The target was proteasome assembly chaperone 4, with this sequence: MEEKQRRERIQGGSPRHAPEGAATPGISLHDFSGRAGEQLAHFHVMRLRDSLFLWVGAEPALRSLAVAMCSPHDSIPVSTSLLGDASDTTSNSLAQRLAKKTKKQVFVSYNLPNTDSSFMLHIENRIKEEMKAFPEKF

The starting design was a 63-residue minibinder: QVSMEEQLKVFMRLARVNRLYEATKEAGDKEELPIVREELKDAVADFRAVMERVFKGIIEANQ

In silico complex, binder last:
Amino acid sequence: MEEKQRRERIQGGSPRHAPEGAATPGISLHDFSGRAGEQLAHFHVMRLRDSLFLWVGAEPALRSLAVAMCSPHDSIPVSTSLLGDASDTTSNSLAQRLAKKTKKQVFVSYNLPNTDSSFMLHIENRIKEEMKAFPEKF
Amino acid sequence: QVSMEEQLKVFMRLARVNRLYEATKEAGDKEELPIVREELKDAVADFRAVMERVFKGIIEANQ
């Protein structure tokens, strides 16, 4: 019962803040682009502790926002619209698919004009390719 | 190029949206749900405003 470890515990990570120039702990940013058909799409990914945010668009707009989460008891992730027209379910659908794939809570903002299903498959595939190339960013 | 400070502002807004969304789930059908939902709506609006300003710079730099 003696020994009082002066050094802070090391298990479970470092309690010290990262040195200057290091990324903020628990936060990750990743930007990429790709062509889906004739459309150049920009992608912005923010990783929080147990959540992801994905923005897709061509213009600096946030027209919709949806969130989805996979549950052990539901085969289909639950999604909720946080912003946007109720008739626009594209962000919800993409959030559900990404939540199912990542097992994380996922926020999605889809801002491209094309919502055709074959086009959306290309968008999703581009995201999956990036997940394979840079898994630590997701 | 967006500074670290601007990026952190976006993350802090998103984190607030996430916390308030979790609070709506915890509130369920309780009396505090309408209050938490109104706070969530405000947080989403604030996130949208900051996000659009910061992303304008990112998108223009990458075009």

The site was a largely hydrophobic surface of strands and adjoining loops. The binder's first helix lay across target L29, M46, L48, F53 and F107, with polar contacts to S51 and Q105. Its second helix covered target H42, H44, W55, L65 and L83 and ran along the loop from A58 to L62. Every structure and binding effect described here was computed, and none was measured. Mutations always refer to the binder, and each mutant was built on the current lead, the best design up to that point.

The first mutant, M12E, replaced a helix 1 methionine that had no lasting contact with the target. It was predicted to bind more tightly than the starting design and became the current lead. The glutamate made no contact either. Elsewhere, binder F47 picked up target M46, and binder N18 lost its hydrogen bond to target S51. These small shifts did not clearly explain the gain.

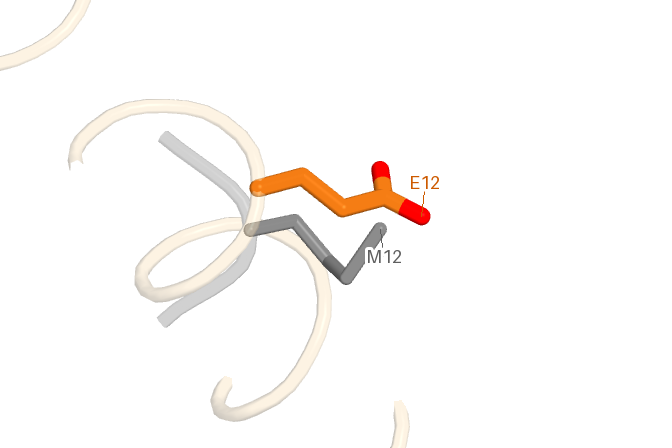
M12E, with the old side chain in gray and the new one in orange; target residues, blue in the close-ups, are too distant to appear here. These views use one predicted model apiece and draw its polar contacts as dashes; the text goes by what most predictions agree on, which may be fewer bonds.

R48K changed a helix 2 arginine that hydrogen-bonded to the backbone of target L62 and rested against L62 and L83. This mutant looked like an improvement in the predictions and was carried forward. Lysine kept the hydrogen bond but gave up the packing. Its slimmer tip may have fitted more easily beside the loop, though the contacts alone showed no advantage.

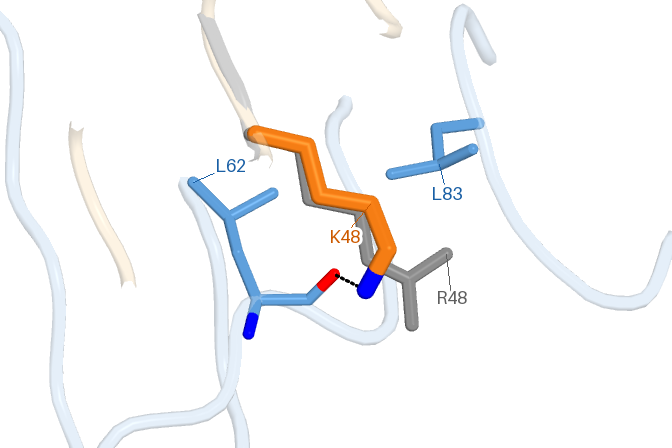
R48K near target L62 and L83, with the old binder superimposed on the new pose.

K48M then replaced that lysine, whose contact was the hydrogen bond to the target L62 backbone. By the model's reckoning, this was a far weaker binder than the current lead, so lysine stayed. The mutant could not be placed reliably on the target. Methionine is similar in length but has neither a charge nor a hydrogen-bond donor; without a trustworthy structure, the cause of the drop remained open.

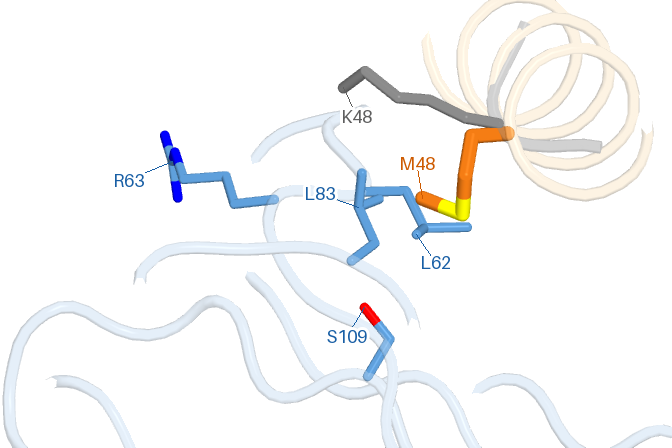
K48M superimposed on the earlier design's pose, near target L62, R63, L83 and S109.

Y21Q altered a helix 1 tyrosine that lay against target V67, T80 and Q105. The mutant was predicted to bind less tightly than the current lead and was dropped. Glutamine touched only V67. A broad aromatic ring probably covered this mixed polar and nonpolar patch better than a narrow, flexible amide could.

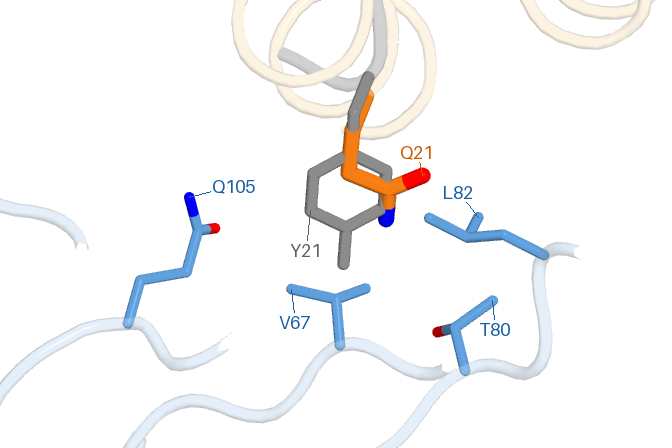
Y21Q with target V67, T80, L82 and Q105.

I35Q put a polar side chain in place of a helix 2 isoleucine that did not engage the target. The computed result looked like a wash, and the lead was unchanged. Glutamine also stayed clear of the target, and a hydrogen bond gained between binder E22 and target Q105 brought no evident benefit.

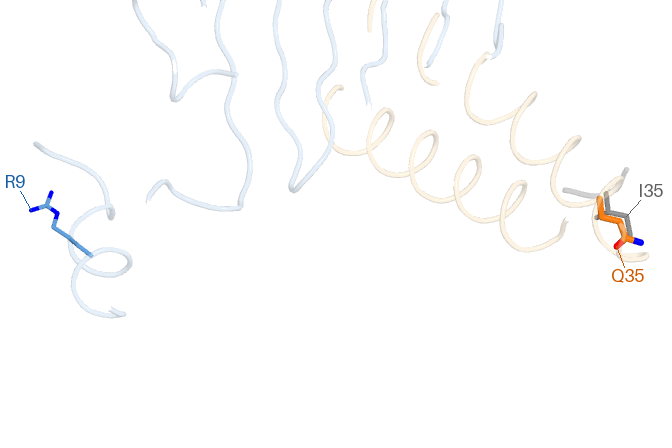
I35Q with target R9.

I35M swapped the same noncontacting isoleucine for another hydrophobic residue. By the model's reckoning, it bound as well as the current lead, which was retained. Methionine made no contact, while binder F11 slipped away from target S28 and L29. With polar and nonpolar replacements both tolerated, position 35 seemed to matter little to recognition.

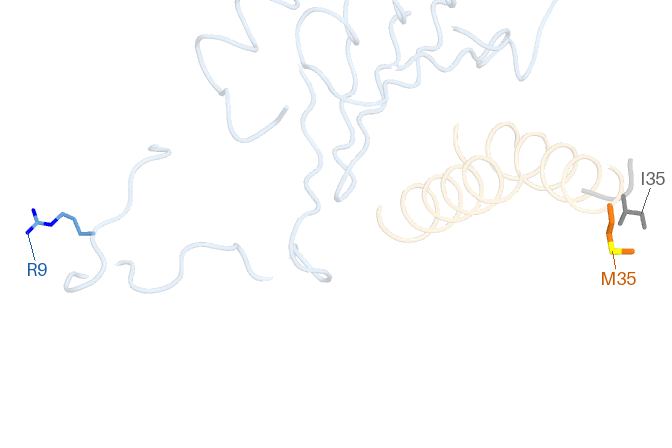
I35M with target R9.

E52S shortened a helix 2 glutamate that lay along target P60, A61 and L62 and hydrogen-bonded to the L62 backbone. The mutant was predicted to bind far less tightly than the current lead and was set aside. Serine only grazed P60 and L62, and binder K48 also lost its hydrogen bond to that backbone. Serine was probably too short to hold the loop.

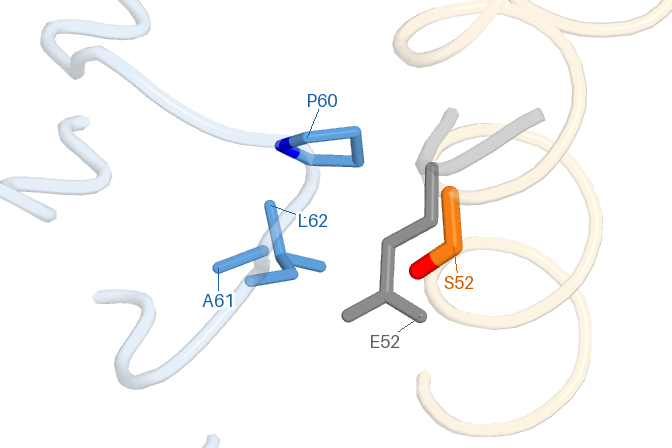
E52S beside target P60, A61 and L62.

E52D kept the charge of that loop-binding glutamate while removing one methylene group. In the predictions it looked like a large step backward, and glutamate stayed. Aspartate merely brushed target L62 and made no hydrogen bond to it. Negative charge alone was apparently not enough, since the side chain also had to reach the loop.

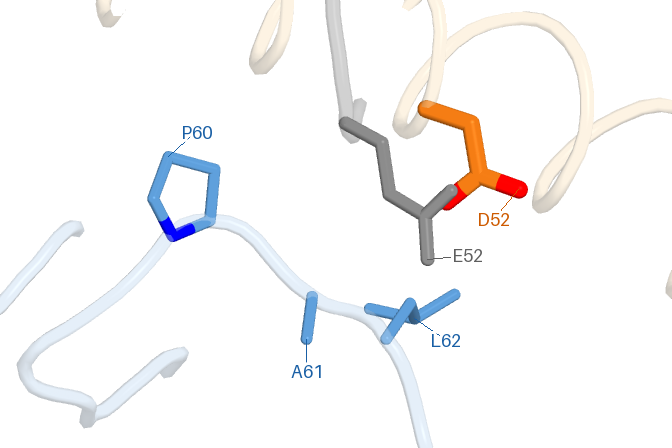
E52D beside target P60, A61 and L62.

I59K replaced an isoleucine near the end of helix 2 that touched target H42, E59 and P60. By the model's reckoning, the mutant was a weaker binder than the current lead, so it was not kept. Lysine formed a salt bridge with target E59 and still touched P60, but it lost H42. An exposed salt bridge competes with water and often yields little, so it probably could not repay the lost hydrophobic packing.

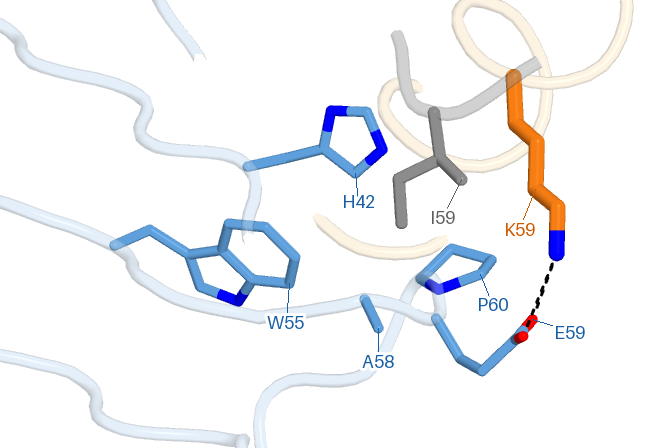
I59K with target H42, W55, A58, E59 and P60.

R16E reversed the charge of a helix 1 arginine that had no persistent target contact. Predicted binding was about as tight as that of the current lead, and arginine was retained. The glutamate found no partner either, suggesting that the target was largely indifferent to charge at this position.

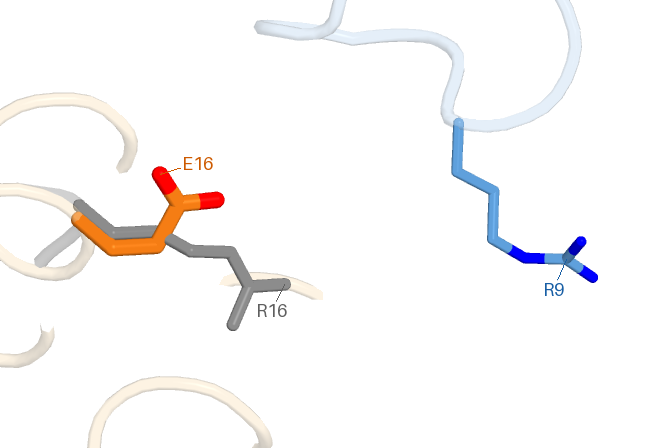
R16E with target R9.

E52Q exchanged the glutamate lying along target P60, A61 and L62 for an amide of almost the same size. The modelled mutant looked like a major step backward and was discarded. Glutamine only skimmed those residues, and both it and binder K48 lacked the hydrogen bond to the L62 backbone. Matching the length was therefore not enough either. The likely requirement was a group that could actually fasten onto the loop backbone.

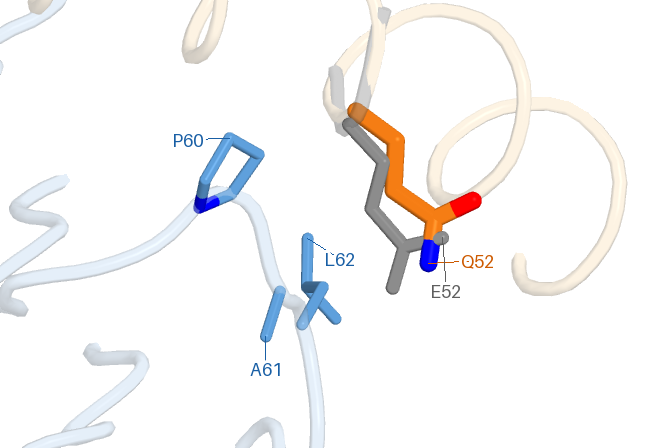
E52Q beside target P60, A61 and L62.

E39D shortened a helix 2 glutamate that lay outside the interface. By the model's reckoning, the mutant was as good a binder as the current lead, which stayed in place. Aspartate made no contact and nothing changed elsewhere. The same substitution that was costly at position 52 passed unnoticed here, presumably because there was no partner to reach.

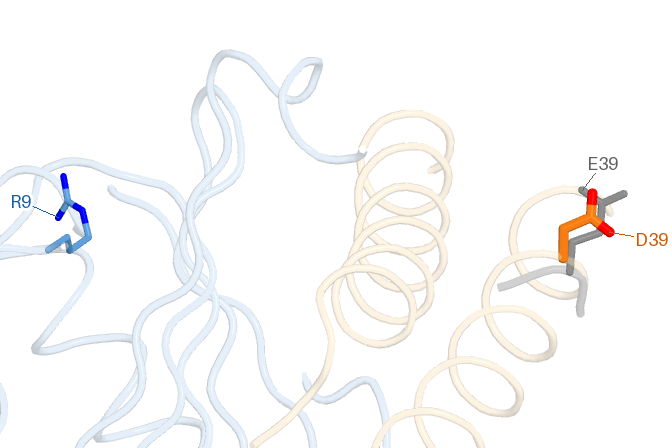
E39D with target R9.

L20K put a charge in place of a helix 1 leucine with no lasting target contact. The mutant was predicted to bind far more tightly and became the current lead, now carrying M12E/L20K/R48K. Lysine did not touch the target, but the binder settled into a different pose. Binder M4 reached target L29, while binder Q7 left L29 to hydrogen-bond with target H44 and lie against M46. Binder V10 lost target M46, and binder F11 lost target I27. The benefit presumably came from this reseating, although the contacts did not reveal why lysine prompted it.

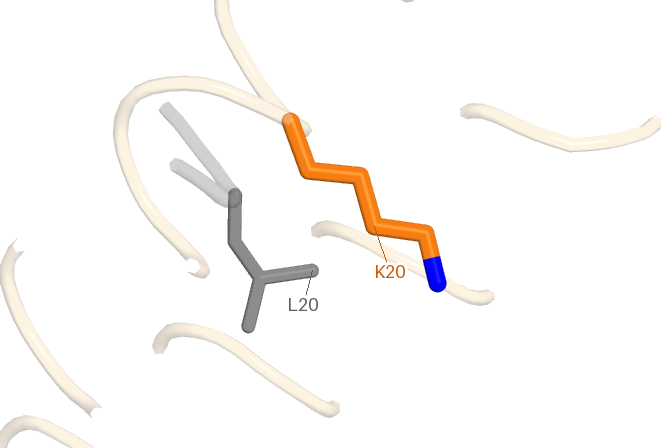
L20K, with the old binder superimposed on the new pose and no target residue near enough to draw.

F11H changed a helix 1 phenylalanine that now nestled among target M46, L48, S51, L52, F53 and F107. The prediction looked like a wash, so phenylalanine stayed. Histidine kept all those neighbors and added a hydrogen bond to S51. Its flat ring seemed to fill the same space, with the new bond perhaps offsetting the cost of burying a more polar group.

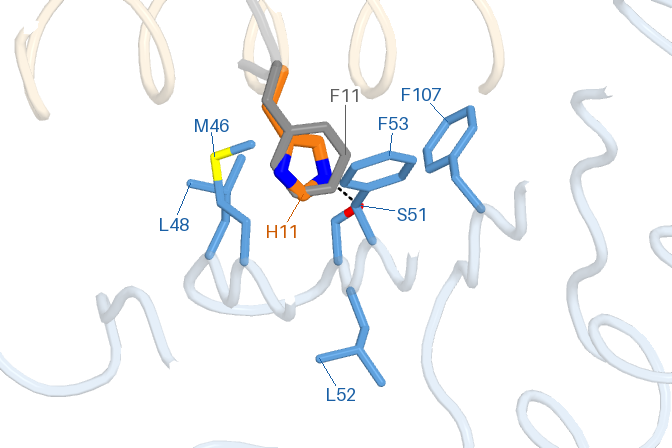
F11H among target M46, L48, S51, L52, F53 and F107.

E52W introduced a large aromatic residue where glutamate, in the shifted pose, touched target A61 and L62 and hydrogen-bonded to the L62 backbone. By the model's reckoning, it matched the current lead, and it was not adopted. Tryptophan lay against target P60 and hydrogen-bonded to its backbone, while binder I59 gained contact with target W55 and P60. Unlike serine, aspartate and glutamine, it found another way to hold the loop, which may explain why it was tolerated. Those mutants had preceded L20K, however, so the comparison was imperfect.

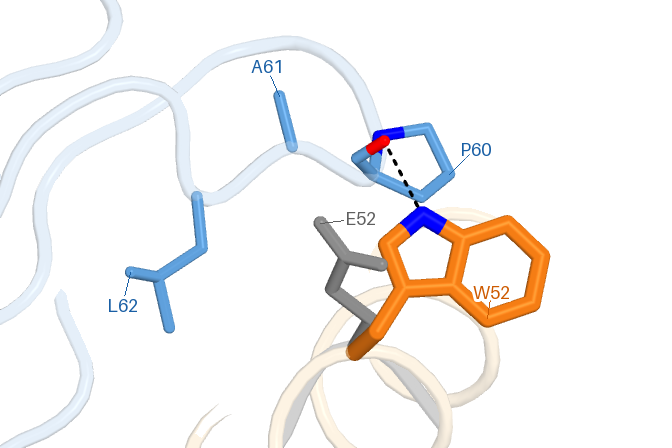
E52W beside target P60, A61 and L62.

E26T replaced a helix 1 glutamate that hydrogen-bonded to target H73. The mutant was predicted to bind about as tightly as the current lead, which was kept. Threonine no longer reached the target. The lost bond, at the rim of the interface, had probably been worth little.

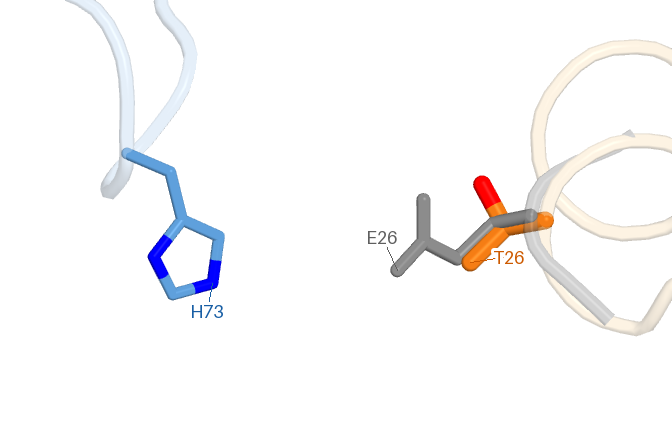
E26T with target H73.

L8F enlarged a helix 1 leucine that rested on target I27 and L29. The computed outcome looked like a draw, and leucine was retained. Phenylalanine kept those contacts and spread onto target S28, M46 and L48. There was evidently room for a ring, but the wider footprint brought no predicted gain, for reasons the contacts did not show.

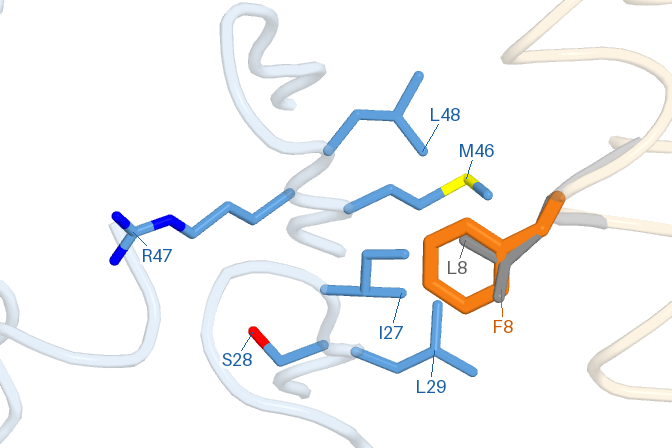
L8F with target I27, S28, L29, M46, R47 and L48.

M51E placed an acid where a helix 2 methionine touched target M46 and L62. By the model's reckoning, the mutant was on a par with the current lead, so methionine stayed. Glutamate hydrogen-bonded to target H44 and lay against F53. Having a polar partner within reach may have compensated for the hydrophobic contacts it gave up.

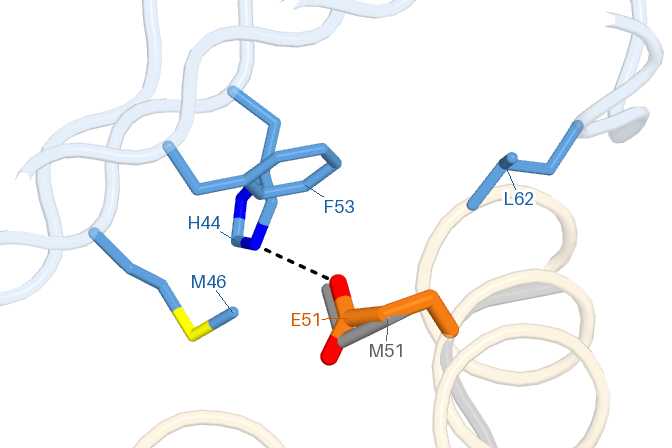
M51E with target H44, M46, F53 and L62.

K48T shortened the lysine that hydrogen-bonded to the target L62 backbone and now also touched L83. Predicted binding was about the same as for the current lead, and the mutation was not kept. Threonine made only glancing contact with L62 and L83, while binder F47 gained target L65 and binder I59 gained target W55. The hydrogen bond thus seemed dispensable, at least in this pose, so its loss was not a sufficient explanation for the earlier K48M result.

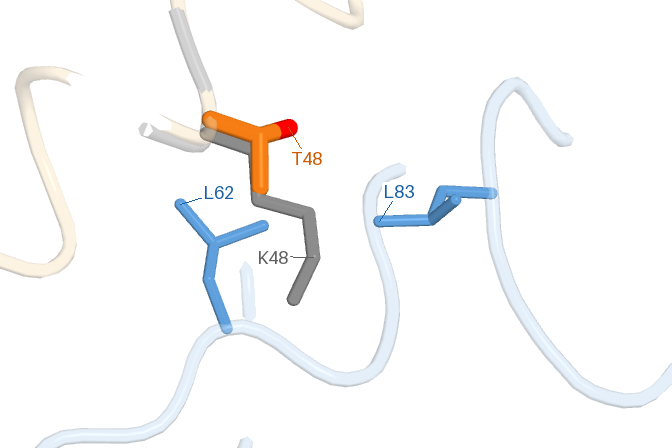
K48T with target L62 and L83.

The best design overall was M12E/L20K/R48K, which had a confidently modelled interface and was predicted to bind far more tightly than the starting design. Its sequence was: QVSMEEQLKVFERLARVNRKYEATKEAGDKEELPIVREELKDAVADFKAVMERVFKGIIEANQ

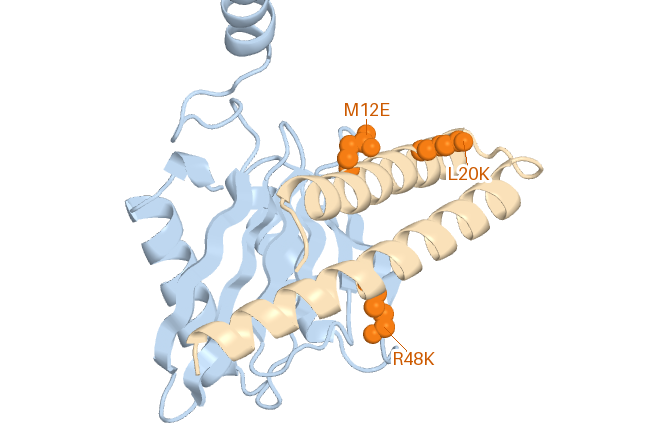
The final complex, with the target in pale blue, the binder in pale orange and the side chains that differ from the start as orange spheres.

Taken together, the predictions favored hydrophobic coverage of the target's strands and a firm hold on its P60 to L62 loop. On helix 1, binder position 11 suited a flat ring, phenylalanine or histidine, among target M46, L48, F53 and F107, and position 8 accepted leucine or phenylalanine over target I27 and L29. Tyrosine was preferred to glutamine at position 21, although that contact was absent from the final pose. On helix 2, binder V44, F47 and F55 covered target L83, F53, W55 and L62 between them, but were never varied.

At the loop, the predictions favored a side chain at binder position 52 that could both pack and bond to the backbone, meaning glutamate or, in the final pose, tryptophan. Lysine was favored at 48, with threonine tolerated in the final pose, and hydrophobic isoleucine was favored at 59. The choices to avoid were serine, aspartate or glutamine at 52, methionine at 48 and lysine at 59. Away from the interface, the predictions preferred charged residues to the original hydrophobic ones at 12 and 20, whereas simply adding contacts or a salt bridge did not reliably help.